# Fitting a minibinder to a bacterial polymerase/histidinol phosphatase domain protein

The starting design is a 67-residue minibinder that lays its second and third helices against a bacterial polymerase/histidinol phosphatase N-terminal domain-containing protein.

Target sequence: MILNLDLHAHSRFSSDGVSEPEEMVAVAKARGLHGFAITDHNTSACVEYFESKGLLRADGEPVDGFLIIPGQEISTREGHLLALGIRLPDLKGIPAAEAVELIHKQGGIAIPPHPYDSFRAGIRESVLDTLPFDALEVFNAATTFRRWNQQAFDYAERRGLPMTAASDSHHVEALGVSYSILDAETFNVAGVLKAVVKHPRLQQRYLTRKEALRKTFNNVFRFGARKKAKAKAEAQATAAASIPRA

Starting binder sequence: MLEKLIGLKIRVNGEIIPAPNKNDASIILSAFSDEGSDEEAVEKAIEYLKKDLKEKAKKKGIDIEFE

Modelled complex:
């Protein structure tokens, strides 16, 4: 069956993310995704949250036709590494080779994200050459410079690696703007992990300028609205205090 | 270079709000990465951000300044 999955997404459980977990599910469904991987920085807290809400099953089966894949974006010594299909503790600073070994021992898959993005801690090519990862994220919708996606694609093509595309969303409007198209034998976590190494097709879209500015815009106008409401409340309190006592 | 975006201070109705973080800067810059050199892309992104926010803030009666 053909599954549309965003394999790299962050929630408010990442220090740099603002997406509410339930809103992530609603947006992903509205965009026609069959699921996403929750890959917060160095934590599985959002995986625990989804499980506590009945939105993620420990047996890896979908809930109401939607699949949340447990995962983490590990800050390894050599750069970022996605772990998919498993639940890991905080492993910040672990050598990348040890991280890949641990991921495989637990039945997960390892995918280096945005490998040529040095601003975003991509693992360098010379290190990638030494790691037995399972697929490469060749298209990251949030890559700092777009040529870096082309370089990742060229590397994966030279090596015959399976390729993924993902949003790397940190706010809900970015979730699912890019994703991987998997031919999975079963609609569950196990089926997805097997399908990723079968050379998925890629839906590759960057954010428009308007979409890219949305988070900043929302912060400006949420902050402005809060301050305006505070000033109005203070003016009303002052006016009430000036009413003569009888 | 990217420090210009990360360090951008936005004053909203007289108070500084949190600046764009590294990820915000990366996402913003990605939408301009075809604008010539990396330096030109950063400058165009900043110019667009300032113009767009000023226009939208004016429509909503919010005073906005950049430092």

Binder helix 2 reaches from the target loop around Thr144 to the helical stretch bearing Arg209, Ala212 and Leu213. Binder helix 3 follows that stretch past target Leu213, Phe217 and Phe221, while a binder strand and loop meet target Val220 and Phe223. Residues numbered above 100 always belong to the target.

All structures and outcomes here come from computation, not from laboratory measurement. Each candidate is built from the best design so far, called the reference, and compared with it.

## Helices 2 and 3 against the target

What happens when binder Tyr48, in helix 3, changes to His?

Prediction: Tyr48 to His leaves predicted binding essentially unchanged. Tyrosine rests against target Arg209 and Leu213, whereas the smaller histidine only grazes Leu213. The large ring seems dispensable, though new helix 3 contacts with target Phe217 and Val220 may compensate. The starting design remains the reference.

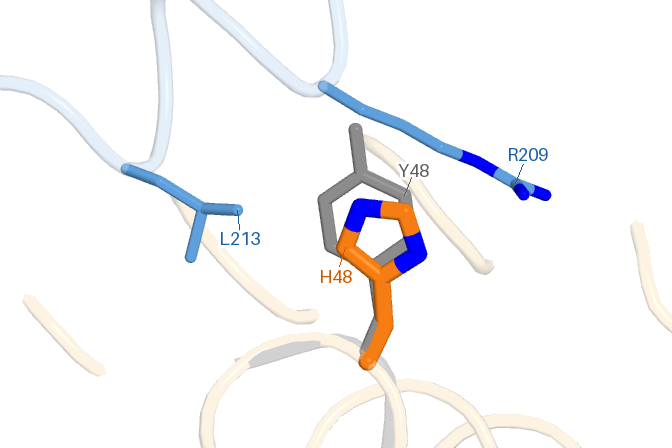
Tyr48 to His beside target Arg209 and Leu213, with the old side chain gray, the new one orange and target residues blue. Only one of the repeated predictions is pictured each time, with dashes for its possible hydrogen bonds; the text counts only contacts that most of the models share.

How does Ser30 to Asn, in binder helix 2, fare?

Prediction: This candidate outperforms the reference in silico. Like serine, asparagine hydrogen-bonds to the backbone of target Thr143 and, through its own backbone, to Arg146. It adds a side-chain hydrogen bond to Arg146, a backbone pairing with Thr144 and contact with Tyr206. The longer amide probably reaches more of this polar site. Asn30 is carried forward.

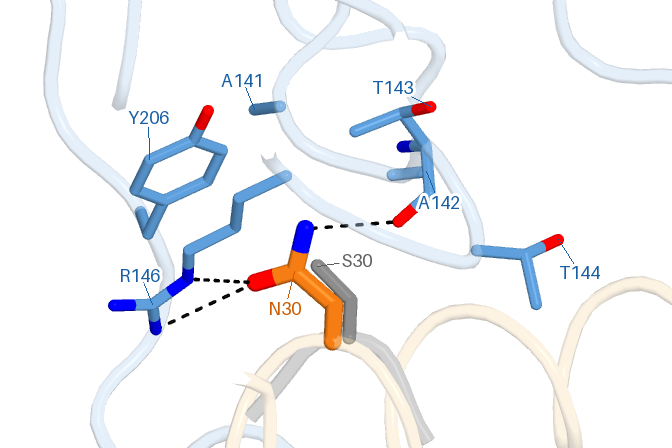
Ser30 to Asn among target Thr143, Thr144, Arg146 and Tyr206.

What follows from Lys60 to Arg in binder helix 3?

Prediction: Modelled binding stays about the same, so Lys60 is retained. Both side chains lie against target Phe217 and Phe221, suggesting that either long chain can cover these rings.

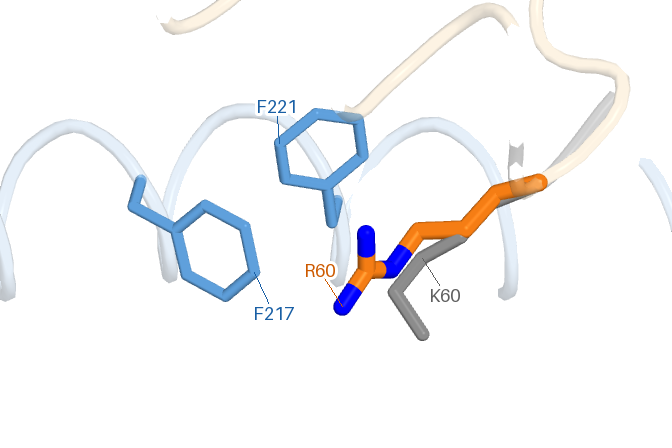
Lys60 to Arg next to target Phe217 and Phe221.

What does Ile28 to Arg do in binder helix 2?

Prediction: The substitution is predicted to weaken binding greatly. Isoleucine sits against target Leu213, but with arginine the binder cannot be placed reliably, so there are no new contacts to read. A likely cause is the cost of pushing a long, charged group onto a nonpolar surface. Ile28 stays.

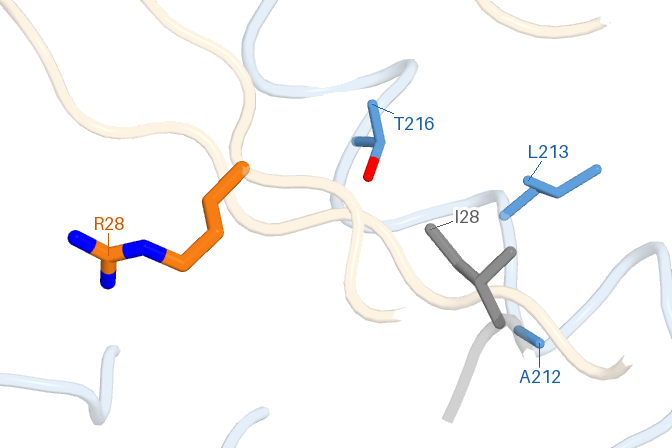
Ile28 to Arg, laid onto the earlier design's pose, near target Ala212, Leu213 and Thr216.

Does Leu53 to Met, in binder helix 3, make a difference?

Prediction: The candidate is about level with the reference in silico. Methionine keeps leucine's contact with target Phe217 and also reaches Thr216, while binder contacts with target Gly224 lapse. Touching an extra residue need not bring a net gain, and Leu53 remains.

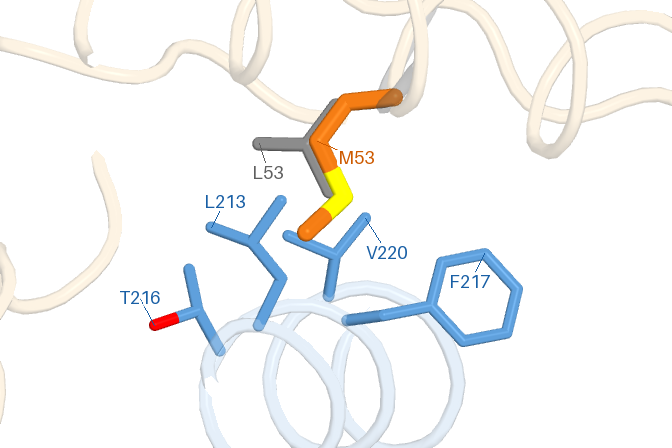
Leu53 to Met with target Leu213, Thr216, Phe217 and Val220.

What if Phe32, at the end of binder helix 2, becomes Ile?

Prediction: Phe32 to Ile is expected neither to help nor to hurt appreciably. Both residues lean on target Arg209, and isoleucine adds a backbone hydrogen bond to it. Helix 2 contacts with target Leu207 and Thr144 are lost, perhaps offsetting that bond. The reference keeps Phe32.

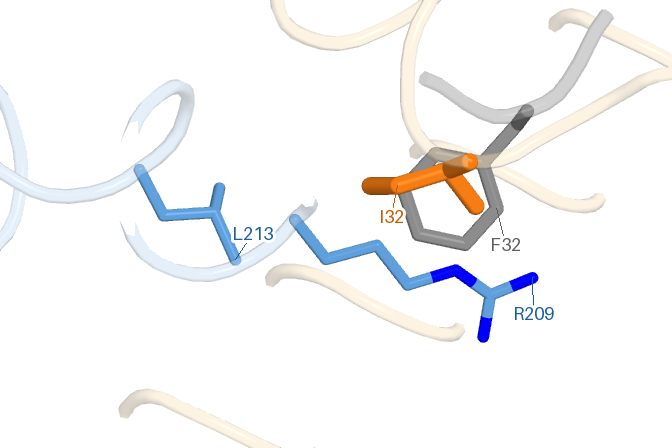
Phe32 to Ile beside target Arg209 and Leu213.

How does the binder respond to Asn30 to Val?

Prediction: Predicted binding is reduced. Valine touches target Ala142, Thr143 and Tyr206 and preserves the backbone bond to Arg146, but its hydrocarbon side chain cannot make asparagine's hydrogen bonds to Thr143 and Arg146. The backbone pairing with Thr144 also goes. This site appears to value polar partners over nonpolar contact, and Asn30 stays.

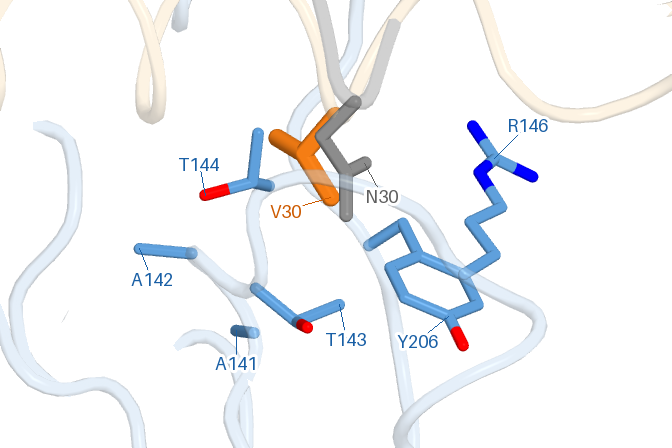
Asn30 to Val among target Ala142, Thr143, Arg146 and Tyr206.

What is the effect of Lys56 to His in binder helix 3?

Prediction: There is little change in predicted binding, and the substitution is set aside. Lysine meets target Phe217, while histidine spans Phe217 and Phe221. Binder Lys60 meanwhile loses Phe221, so coverage of the rings may simply be redistributed.

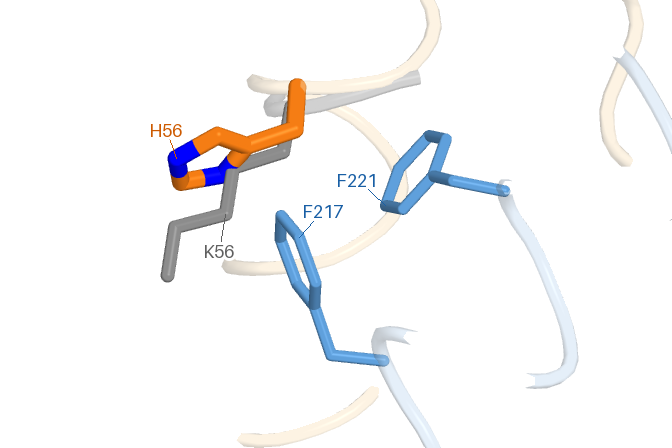
Lys56 to His next to target Phe217 and Phe221.

And what about Lys56 to Arg?

Prediction: This candidate also roughly matches the reference in silico. Arginine lies against target Phe217 just as lysine does, with the same charge. The position seems tolerant of different side chains that can reach the ring. Lys56 remains.

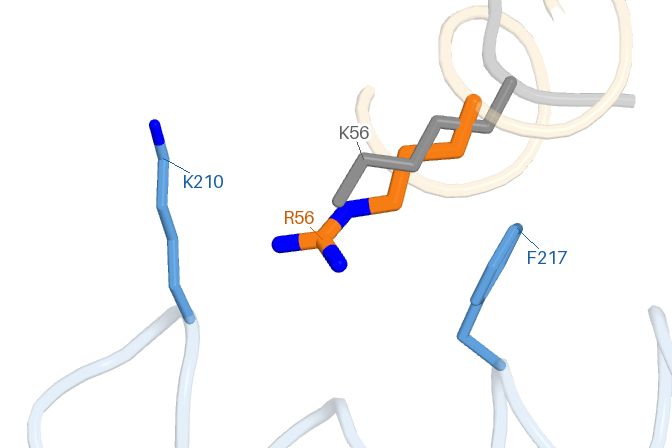
Lys56 to Arg near target Lys210 and Phe217.

## The binder's loops and helix 2

What happens when the binder takes Glu15 to Asp, Lys22 to Tyr and Ile28 to Asn together?

Prediction: The combination is a far poorer predicted binder and is dropped. In a shifted pose, Asp15 lacks glutamate's salt bridge to target Lys227 and its contact with Phe223, and Tyr22 lacks lysine's contact with Phe119. Asn28 leaves target Leu213 for Ala142, Leu207 and Ala212, hydrogen-bonding to the Ala142 backbone. An amide seeking polar partners could drive the shift, but no single substitution can be blamed.

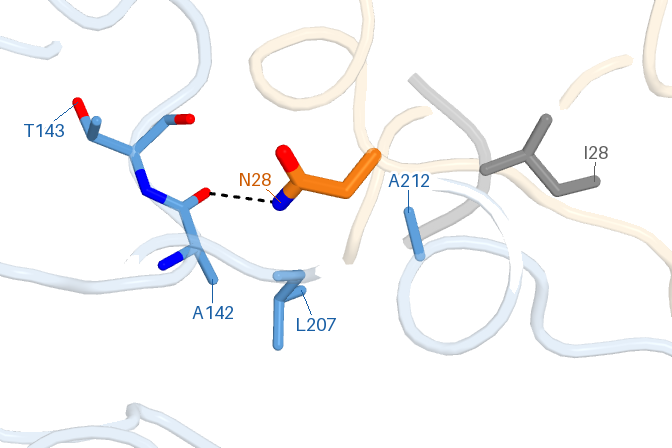
Ile28 to Asn, with the old binder laid onto the new pose, near target Ala142, Thr143, Leu207 and Ala212.

How does Ile17 to Val, in a binder loop, compare?

Prediction: Computed binding is much the same. Isoleucine touches target Val220 and Phe223, whereas valine, a carbon shorter, reaches only Phe223. The contact with Val220 from this position apparently contributes little. Ile17 is retained.

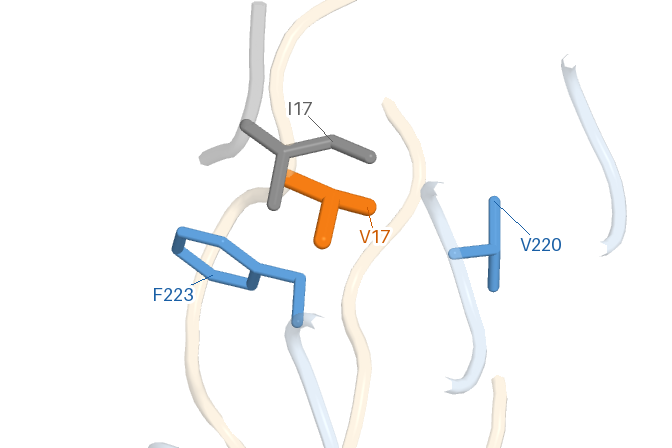
Ile17 to Val beside target Val220 and Phe223.

What comes of Ile28 to Leu in binder helix 2?

Prediction: This substitution is predicted to strengthen binding. Where isoleucine meets only target Leu213, leucine nestles among Ala212, Leu213 and Thr216. Nearby, binder Asn23 and Asp24 gain hydrogen bonds to target Lys215 and Asn219, respectively. Branching farther from the backbone probably improves the fit while keeping the site nonpolar, and leucine generally suits helices. Leu28 joins the reference.

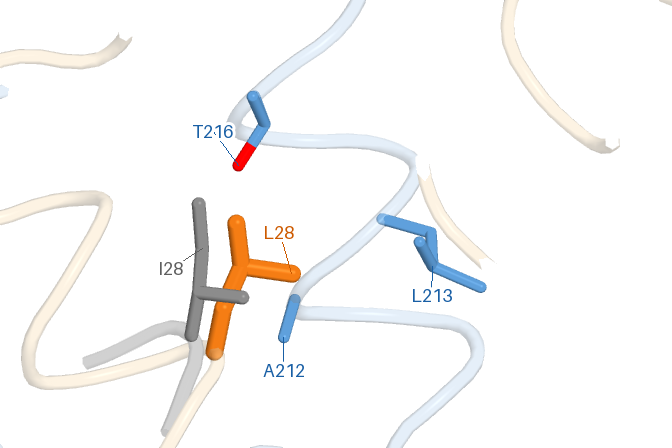
Ile28 to Leu among target Ala212, Leu213 and Thr216.

Does Gly36 to Glu, in the loop between binder helices 2 and 3, matter?

Prediction: The candidate underperforms in silico. Neither residue has a lasting contact with the target, so direct contacts do not explain the result, although binder Leu28 loses touch with target Thr216. Glycine may allow a turn that glutamate makes less easily. Gly36 stays.

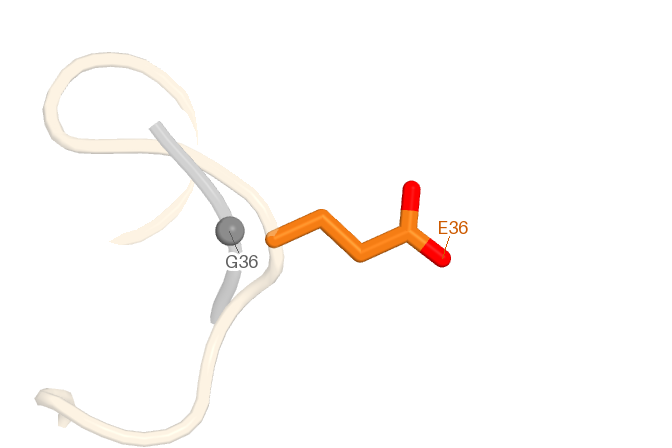
Gly36 to Glu, with no target residue close enough to be drawn.

What results from combining Asn13 to Asp, Lys22 to Phe and Leu29 to Met in the binder?

Prediction: Predicted binding is improved. Asn13 has no stable partner, but Asp13 forms a salt bridge with target Lys228. Phe22 trades lysine's hydrogen bond to the target Phe119 backbone for contact with Phe119 and Arg120, plausible partners for an aromatic ring. Met29 settles against target Thr144 and Phe145, where leucine only brushes Thr144. Their contributions cannot be separated, and all three are carried forward.

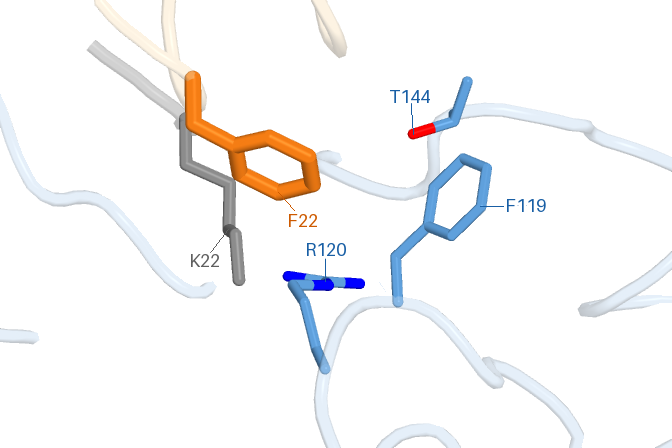
Lys22 to Phe beside target Phe119, Arg120 and Thr144.

## Helix 3 and its neighbors

What does Leu49 to Phe do in binder helix 3?

Prediction: It is expected to hurt binding badly. Either residue touches target Leu213 and Thr216, so the local partners alone do not explain the drop. Elsewhere, the binder loses its salt bridge to target Lys228, the Ile17 contact with Phe223 and the Ser33 hydrogen bond to Arg146. The bulkier ring may disturb how the binder seats. Leu49 remains.

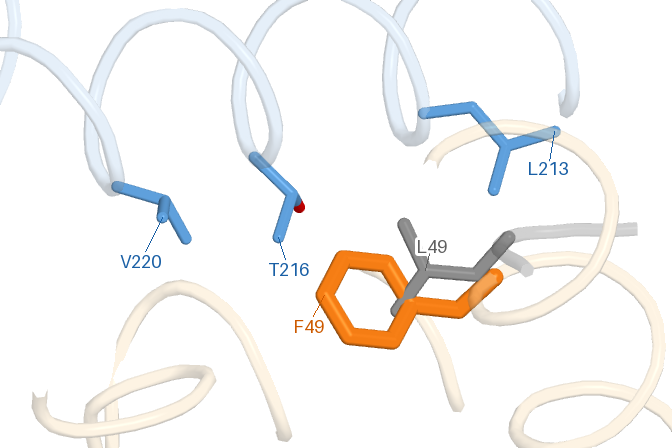
Leu49 to Phe near target Leu213, Thr216 and Val220.

How does the binder fare with Leu28 to Lys, Leu49 to Phe and Ala57 to Val?

Prediction: This candidate underperforms by a wide margin in silico and is discarded. In the reference, both leucines meet target Leu213 and Thr216, and Ala57 just skims Phe217. The candidate has no dependable modelled placement. Phe49 is already unfavorable alone, and Lys28 recalls the charged Arg28, but the share of each substitution, including Val57, is unknown.

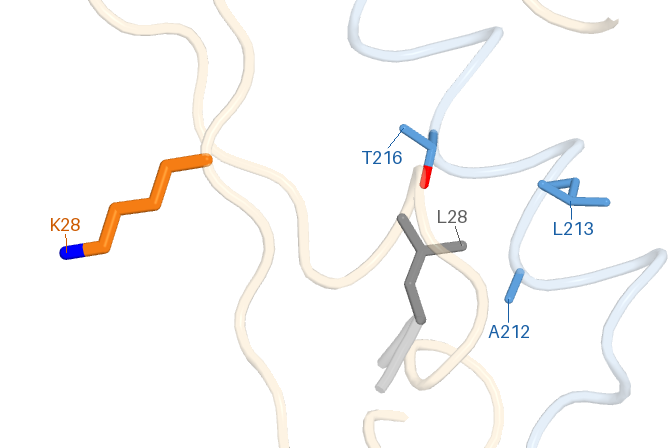
Leu28 to Lys, laid onto the earlier design's pose, near target Ala212, Leu213 and Thr216.

What is the effect of Lys44 to Ala in binder helix 3?

Prediction: Predicted binding hardly moves. Neither side chain engages the target steadily, which fits that result, although binder Asn30 loses its side-chain hydrogen bond to target Arg146. Lys44 is kept.

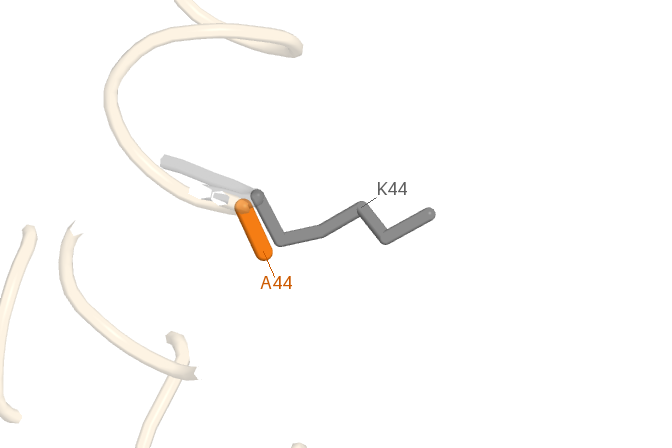
Lys44 to Ala, with no target residue near enough to be drawn.

## The whole interface

The best design overall carries Asn13 to Asp, Lys22 to Phe, Ile28 to Leu, Leu29 to Met and Ser30 to Asn. It is a far better predicted binder than the start, and its interface is modelled with confidence.

Final binder sequence: MLEKLIGLKIRVDGEIIPAPNFNDASILMNAFSDEGSDEEAVEKAIEYLKKDLKEKAKKKGIDIEFE

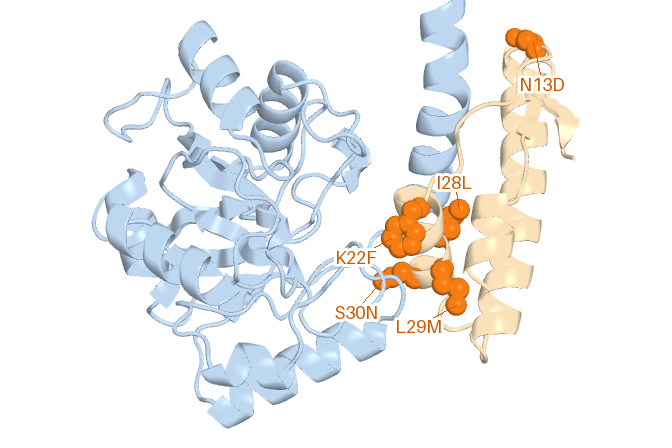
The final complex, with the target pale blue, the binder pale orange and side chains that differ from the start as orange spheres.

The predictions favor a nonpolar center with carefully sized side chains. Leucines at binder positions 28 and 49 cover target Leu213 and Thr216. Beside them, position 30 does best with a side chain able to hydrogen-bond to the target's Thr143 backbone and Arg146, with asparagine preferred over serine and valine.

Around that center, the predictions favor, as a group, an aromatic residue at binder position 22 against target Phe119 and Arg120, methionine at 29 against Thr144 and Phe145, and an acid at 13 facing Lys228. Binder Glu15, Asp24, Asp34, Glu35 and Asp38 also pair with positive target residues, though none is tested alone. The substitutions tried at binder positions 17, 32, 44, 48, 53, 56 and 60 make little predicted difference.

The predictions argue against a positive charge at binder position 28, and possibly a polar amide there, as well as a bulky ring at 49, the loss of side-chain hydrogen bonding at 30, and glutamate in place of the loop's Gly36.